Scientist: The target is a thioredoxin domain-containing protein from Batrachochytrium dendrobatidis: MVTPGTTIEAGDDLDAILRQAHHIPVIVDFYADWCGPCRILGPVLEKLVSANGKCILVKVNIDEAQEVSSRYQIASLPTVAAFRDGVLVDSFLGSRDPTFIKEFIEKISK

The starting binder is a nanobody, numbered sequentially along its chain: QVQLQESGGGLVQPGGSLRLSCTASESISRFLNVGWYRQISGKERELVARINNLGHSIDYSDSVKGRFTITRDNTKNTVYLQMNSLKRGDTAVYYCNALVTRGGDQYNIWGQGTQVTVSS

In silico complex, binder last:
Amino acid sequence: MVTPGTTIEAGDDLDAILRQAHHIPVIVDFYADWCGPCRILGPVLEKLVSANGKCILVKVNIDEAQEVSSRYQIASLPTVAAFRDGVLVDSFLGSRDPTFIKEFIEKISK
Amino acid sequence: QVQLQESGGGLVQPGGSLRLSCTASESISRFLNVGWYRQISGKERELVARINNLGHSIDYSDSVKGRFTITRDNTKNTVYLQMNSLKRGDTAVYYCNALVTRGGDQYNIWGQGTQVTVSS
């Protein structure tokens, strides 16, 4: 069961989570532990998703989920992608300021 | 099901130019990536150029860098491959490809291909 406003750590099970999130937008944060900007972005995403309450944050460590990361062709970190009903809605690359991220979340939650 | 239709192939002399088009049956901004591969006779299909919507980047094979340019027009659901300074070695069937998600599943969609022949 997926609950809006929460954060889930996922691996090669990402696609199953996307299937379970009927009509709930899913924001996926592709990251790695060695990625400095990822460590800044992750907590901000989590706080703003929680405050928004309408979508789910799924975090995917590319070193722990190599099959999925390869299938999604992740070439740069951090990569943030938003899905609705399993379809890509929007994405961005790199760390961004909280205002940008808040507006991104609000746009995909409509 | 997403469908891709290529056009713009043909016969051209060395040093010439062609522009390939690939029109999708739905919005290309929702694909994970979209681009062009080619199959030179007797060889495996190889990447030519690709727009990655995740990460907002473009990949080119080394053999085409500086000569080919991939662009897109989201209002027409079309991806273009501008091919300049064509060489005989560019002769191939060119295929449009998209990586698409549906319901959490991912799959590749291929067009039927368009022939590009570089010959004097």

Which site are we discussing?

Colleague: A surface combining helical target residues such as R19 and Y72, the Q73 to S76 loop, and strand residues such as T79, A81 and S91. All structures and binding effects here come from computation rather than measurement.

Scientist: The starting design has no reliable pose, so its R50, in CDR2, has no known contacts. Is the R50I variant a stronger or weaker binder?

Colleague: Weaker, by prediction. Swapping the long, charged side chain for a branched hydrophobic one still leaves the pose uncertain.

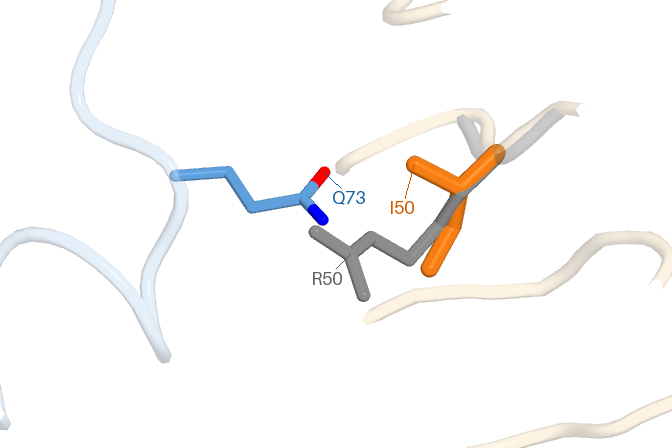
R50I near target Q73, with the old binder laid onto the new pose, the old side chain gray, the new one orange and target residues blue. Dashes in these pictures mark polar contacts in a single prediction; some don't hold up in repeat predictions, and the text doesn't count them.

Scientist: If the binder carried R50G instead, would binding get stronger?

Colleague: No, it is predicted to weaken, again without a settled pose. Arginine stays, though no contacts explain its advantage.

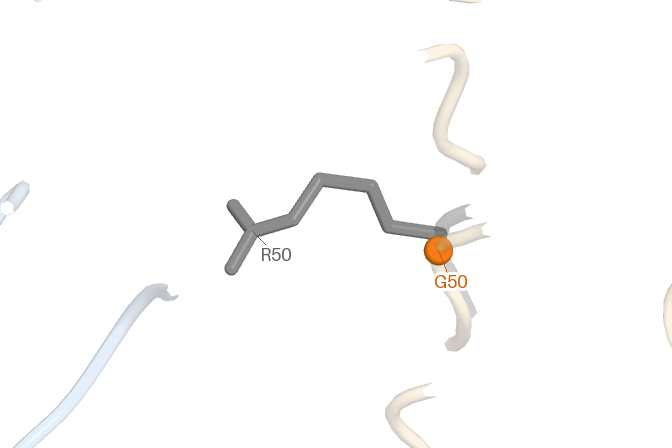
R50G, with the old binder laid onto the new pose and no target residue close enough to draw.

Scientist: G103, in CDR3, has no defined contacts either. Does G103W raise, lower or preserve binding?

Colleague: It raises predicted binding, and this variant becomes the current lead. A credible pose appears, with W103 against target L18, R19, H22, D85 and G86, and its backbone hydrogen-bonding to R19 and the backbone of G86. The broad indole ring probably supplies an anchor that glycine cannot.

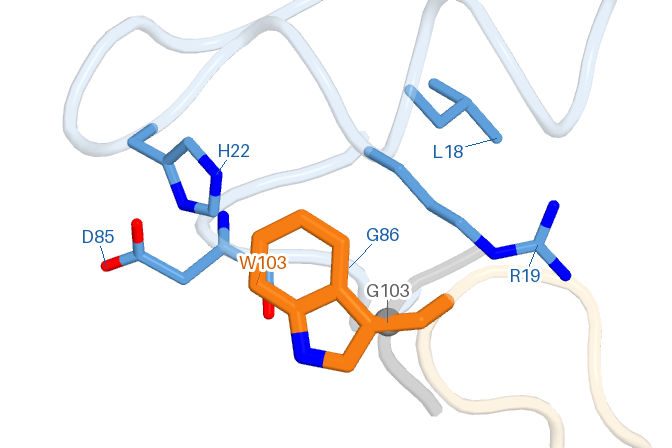
G103W with target L18, R19, H22, D85 and G86.

Scientist: In the current lead, L32 of CDR1 only grazes target R71, Y72, Q73 and L88. Does L32W improve binding?

Colleague: No, predicted binding gets worse, and the pose becomes uncertain. Light contact may not mean there is room for a large ring.

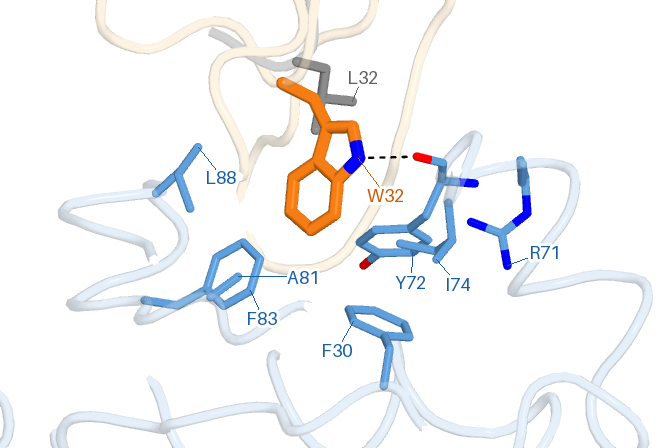
L32W with target F30, R71, Y72, I74, A81, F83 and L88.

Scientist: Is L32D, at that same lightly touching position, stronger or weaker than the current lead?

Colleague: Much weaker in the predictions, with no dependable pose. A charge is probably costly beside target Y72 and L88. Both changes suggest a preference for a hydrophobic side chain of moderate size.

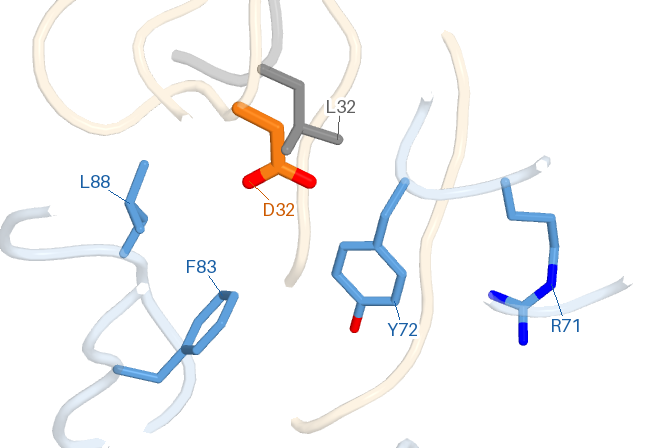
L32D with target R71, Y72, F83 and L88.

Scientist: L54, in CDR2, rests on target Y72, I74, A81 and L88, and its backbone hydrogen-bonds to T79. Would L54Q strengthen binding?

Colleague: No, it is expected to weaken sharply, and the pose is no longer clear. Glutamine's polar amide likely finds few partners in that largely nonpolar patch.

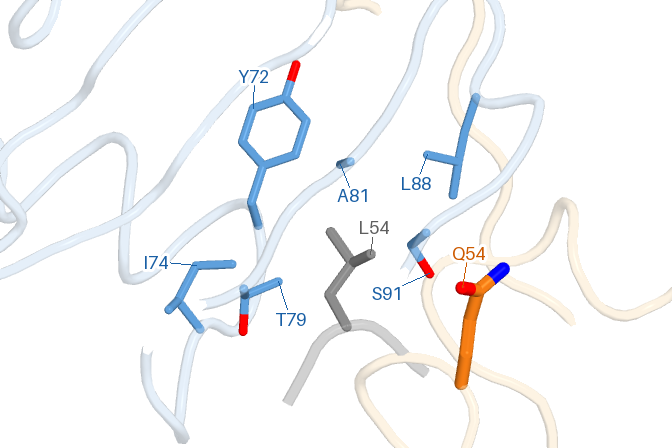
L54Q laid onto the earlier design's pose, with target Y72, I74, T79, A81, L88 and S91.

Scientist: Back to W103, lying against target L18, R19, H22, D85 and G86. What does W103D do to binding?

Colleague: It lowers predicted binding greatly and leaves no trustworthy pose. Aspartate might pair with R19, but it gives up the ring's surface and would bring negative charge near D85. Tryptophan beats both small alternatives here.

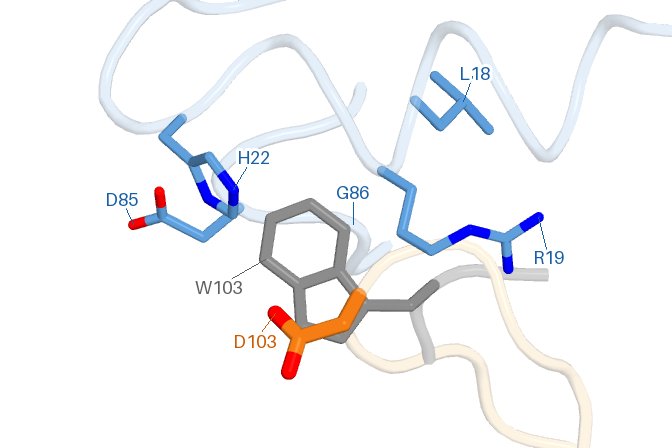
W103D with target L18, R19, H22, D85 and G86.

Scientist: G55, in CDR2, just brushes target Q73, A75 and S76. Does G55M improve binding?

Colleague: Yes, by a large predicted margin, so it joins W103 in the current lead. M55 settles against target I74, A75 and T79, its flexible, nonpolar chain plausibly filling space that glycine leaves empty.

The surroundings shift too. Binder N52 and H56 gain hydrogen bonds to target Q73 and S91, respectively, and binder R30 meets target V87, while L54 loses I74 and L88. Some of the benefit may come from that resettling.

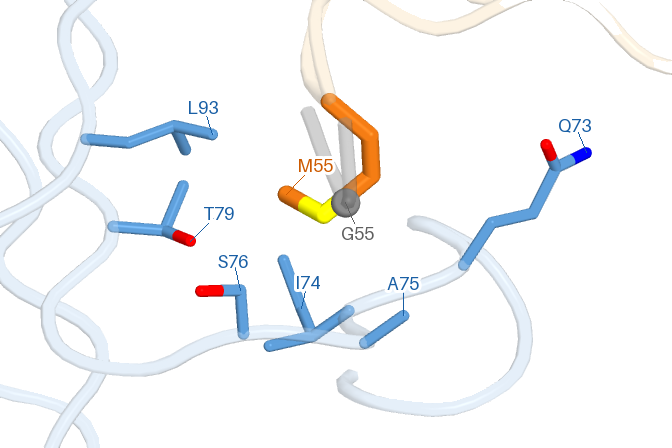
G55M with target Q73, I74, A75, S76, T79 and L93.

Scientist: Q106, in CDR3, lies against target R71 and hydrogen-bonds to its backbone. Is Q106W stronger or weaker than the current lead?

Colleague: Far weaker, as modelled. W106 contacts target R71 and Y72 and hydrogen-bonds to D15, but the bond to R71's backbone is gone. The slimmer glutamine may place its polar group in a way the rigid ring cannot.

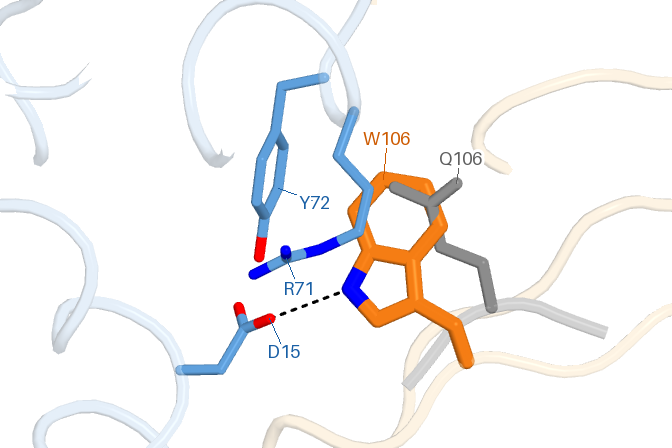
Q106W with target D15, R71 and Y72.

Scientist: Binder R30, in CDR1, leans on target V87. With R30S, would binding get stronger?

Colleague: Yes, the prediction is stronger, and S30 is carried forward alongside M55 and W103. Serine only skims target V87 and L88, so added contact isn't the explanation. Perhaps a long, charged side chain is awkward beside those hydrophobic residues.

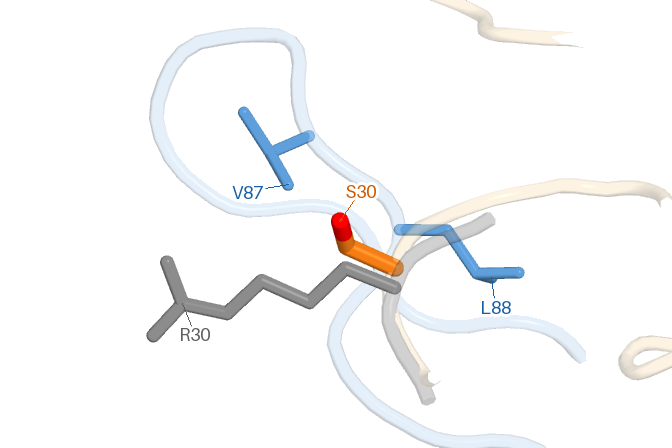
R30S with target V87 and L88.

Scientist: L32 now sits against target Y72. In this setting, does L32W raise, lower or preserve binding?

Colleague: It lowers predicted binding substantially. W32 contacts target Y72, F83 and L88 and hydrogen-bonds to Y72's backbone, but binder L54 loses Y72 and A81. The ring seems to gain its contacts at another residue's expense, which fits the earlier suggestion of limited room.

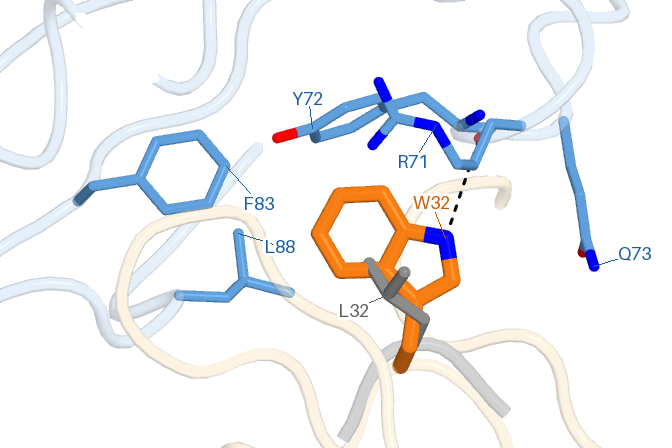
L32W with target R71, Y72, Q73, F83 and L88.

Scientist: In the current lead, L54 nestles against target Y72, T79 and A81. Does L54W improve binding?

Colleague: No, computed binding is much worse. Yet W54 reaches target F30, Y72, I74, A81, F83 and L88, and binder L32, T101 and R102 gain contacts too. The contacts alone don't explain the drop, though the bulk may strain the fit. With glutamine also disfavored, both size and hydrophobicity appear to matter.

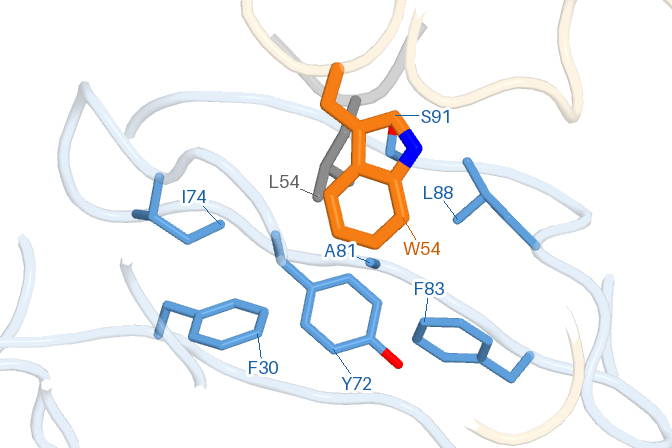
L54W with target F30, Y72, I74, A81, F83, L88 and S91.

Scientist: N33, in CDR1, hydrogen-bonds to target Q73. Is the N33L variant stronger or weaker?

Colleague: It is predicted to be weaker. Leucine is similar in size but cannot make that bond, and it hardly meets Q73. Binder N52 loses its bond to Q73 as well. New hydrogen bonds from the backbones of binder N53 and L54 to target S91 apparently don't compensate.

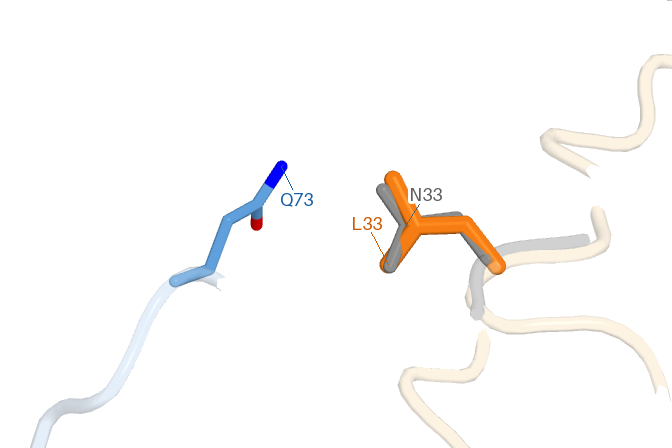
N33L with target Q73.

Scientist: L99, in CDR3, makes only faint contact with target Q73. Would L99Y make binding stronger?

Colleague: No, predicted binding stays about the same, so L99 remains. Y99 lies on Q73 and hydrogen-bonds to target R71's backbone, while binder Q106 switches its bond from that backbone to R71's side chain. Binder M55 gains target S76, but N52 loses its bond to Q73, and binder D105 approaches the like-charged target D15. The gains and losses may simply cancel.

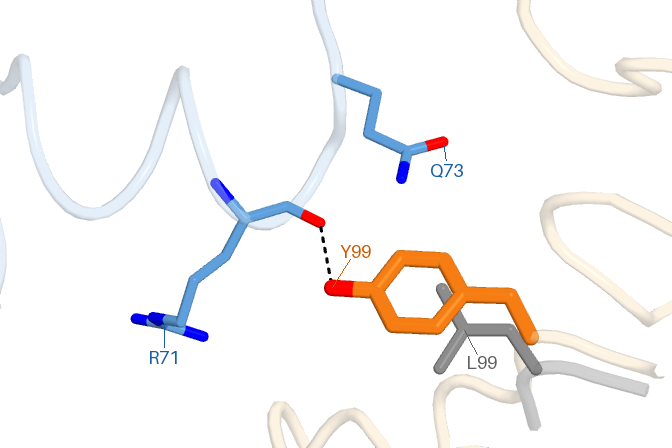
L99Y with target R71 and Q73.

Scientist: S29, in CDR1, is just within reach of target L88. Does S29E raise, lower or preserve binding?

Colleague: It preserves binding in the predictions, and the current lead keeps serine. E29 touches L88 just as lightly, so the added charge probably stays in solvent at the edge of the interface.

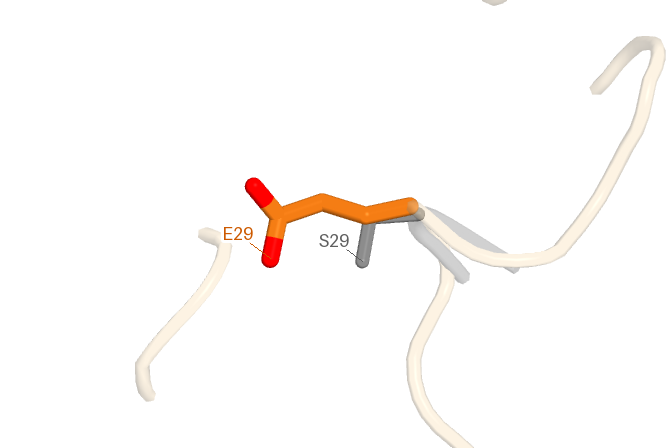
S29E, with no target residue close enough to draw.

Scientist: T101, in CDR3, lightly touches target Y72, F83, G86, V87 and L88. Does T101S improve binding?

Colleague: No, the predicted effect is roughly neutral, and T101 stays. S101 still grazes Y72, G86 and V87, and binder R102 picks up V87. Threonine's extra methyl group seems to contribute little.

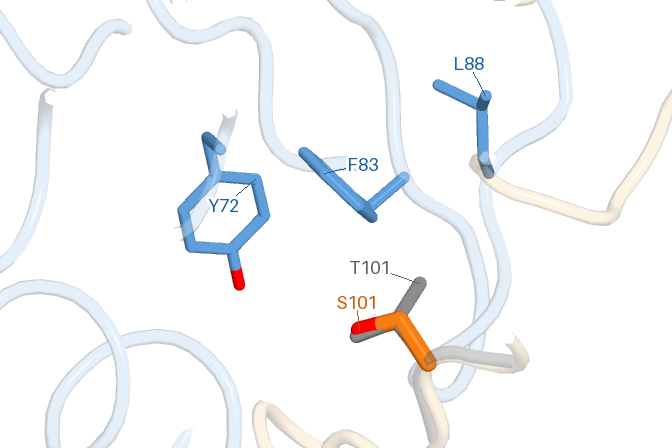
T101S with target Y72, F83 and L88.

Scientist: Which design comes out best overall?

Colleague: The one carrying R30S, G55M and G103W. It has a confident modelled interface and is predicted to bind far better than the start. Its sequence is: QVQLQESGGGLVQPGGSLRLSCTASESISSFLNVGWYRQISGKERELVARINNLMHSIDYSDSVKGRFTITRDNTKNTVYLQMNSLKRGDTAVYYCNALVTRWGDQYNIWGQGTQVTVSS

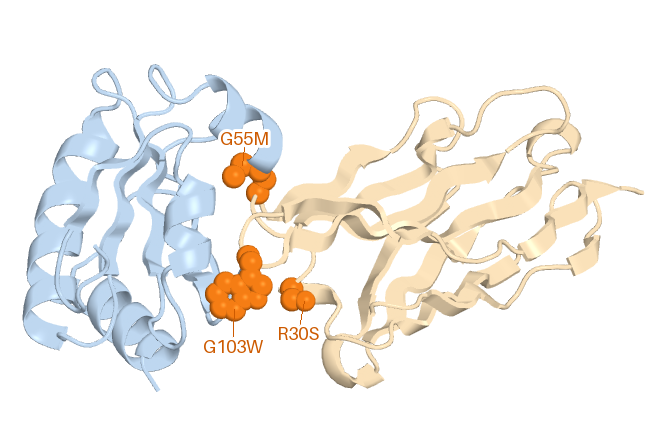
The final complex, with the target pale blue, the binder pale orange and the side chains that differ from the start as orange spheres.

Scientist: So what does this target want from a binder?

Colleague: The predictions favor two hydrophobic anchors. One is a large aromatic at binder position 103, against target L18, R19 and H22 and the loop at D85 and G86. The other is in CDR2, with leucine at 54 on target Y72, T79 and A81, and methionine at 55 on I74, A75, T79 and L93. Binder L32 adds a moderately sized contact with Y72.

Around these, they favor keeping the polar partners: binder N33 and N52 for target Q73, and Q106 for the backbone of R71. Binder H56 also hydrogen-bonds to target S91, and D105 forms a salt bridge with R19, although no variant changes N52, H56 or D105. Serine is preferred over arginine at binder position 30, while 29, 99 and 101 tolerate the changes tried.

They argue against tryptophan at binder positions 32, 54 and 106, aspartate at 32 or 103, glutamine at 54 and leucine at 33. Replacing R50 also fares poorly, though only in the starting design with its uncertain pose. On this surface, extra bulk helps predicted binding where it replaces glycine at 55 and 103, but extra contacts don't make up for disturbing a side chain that already fits.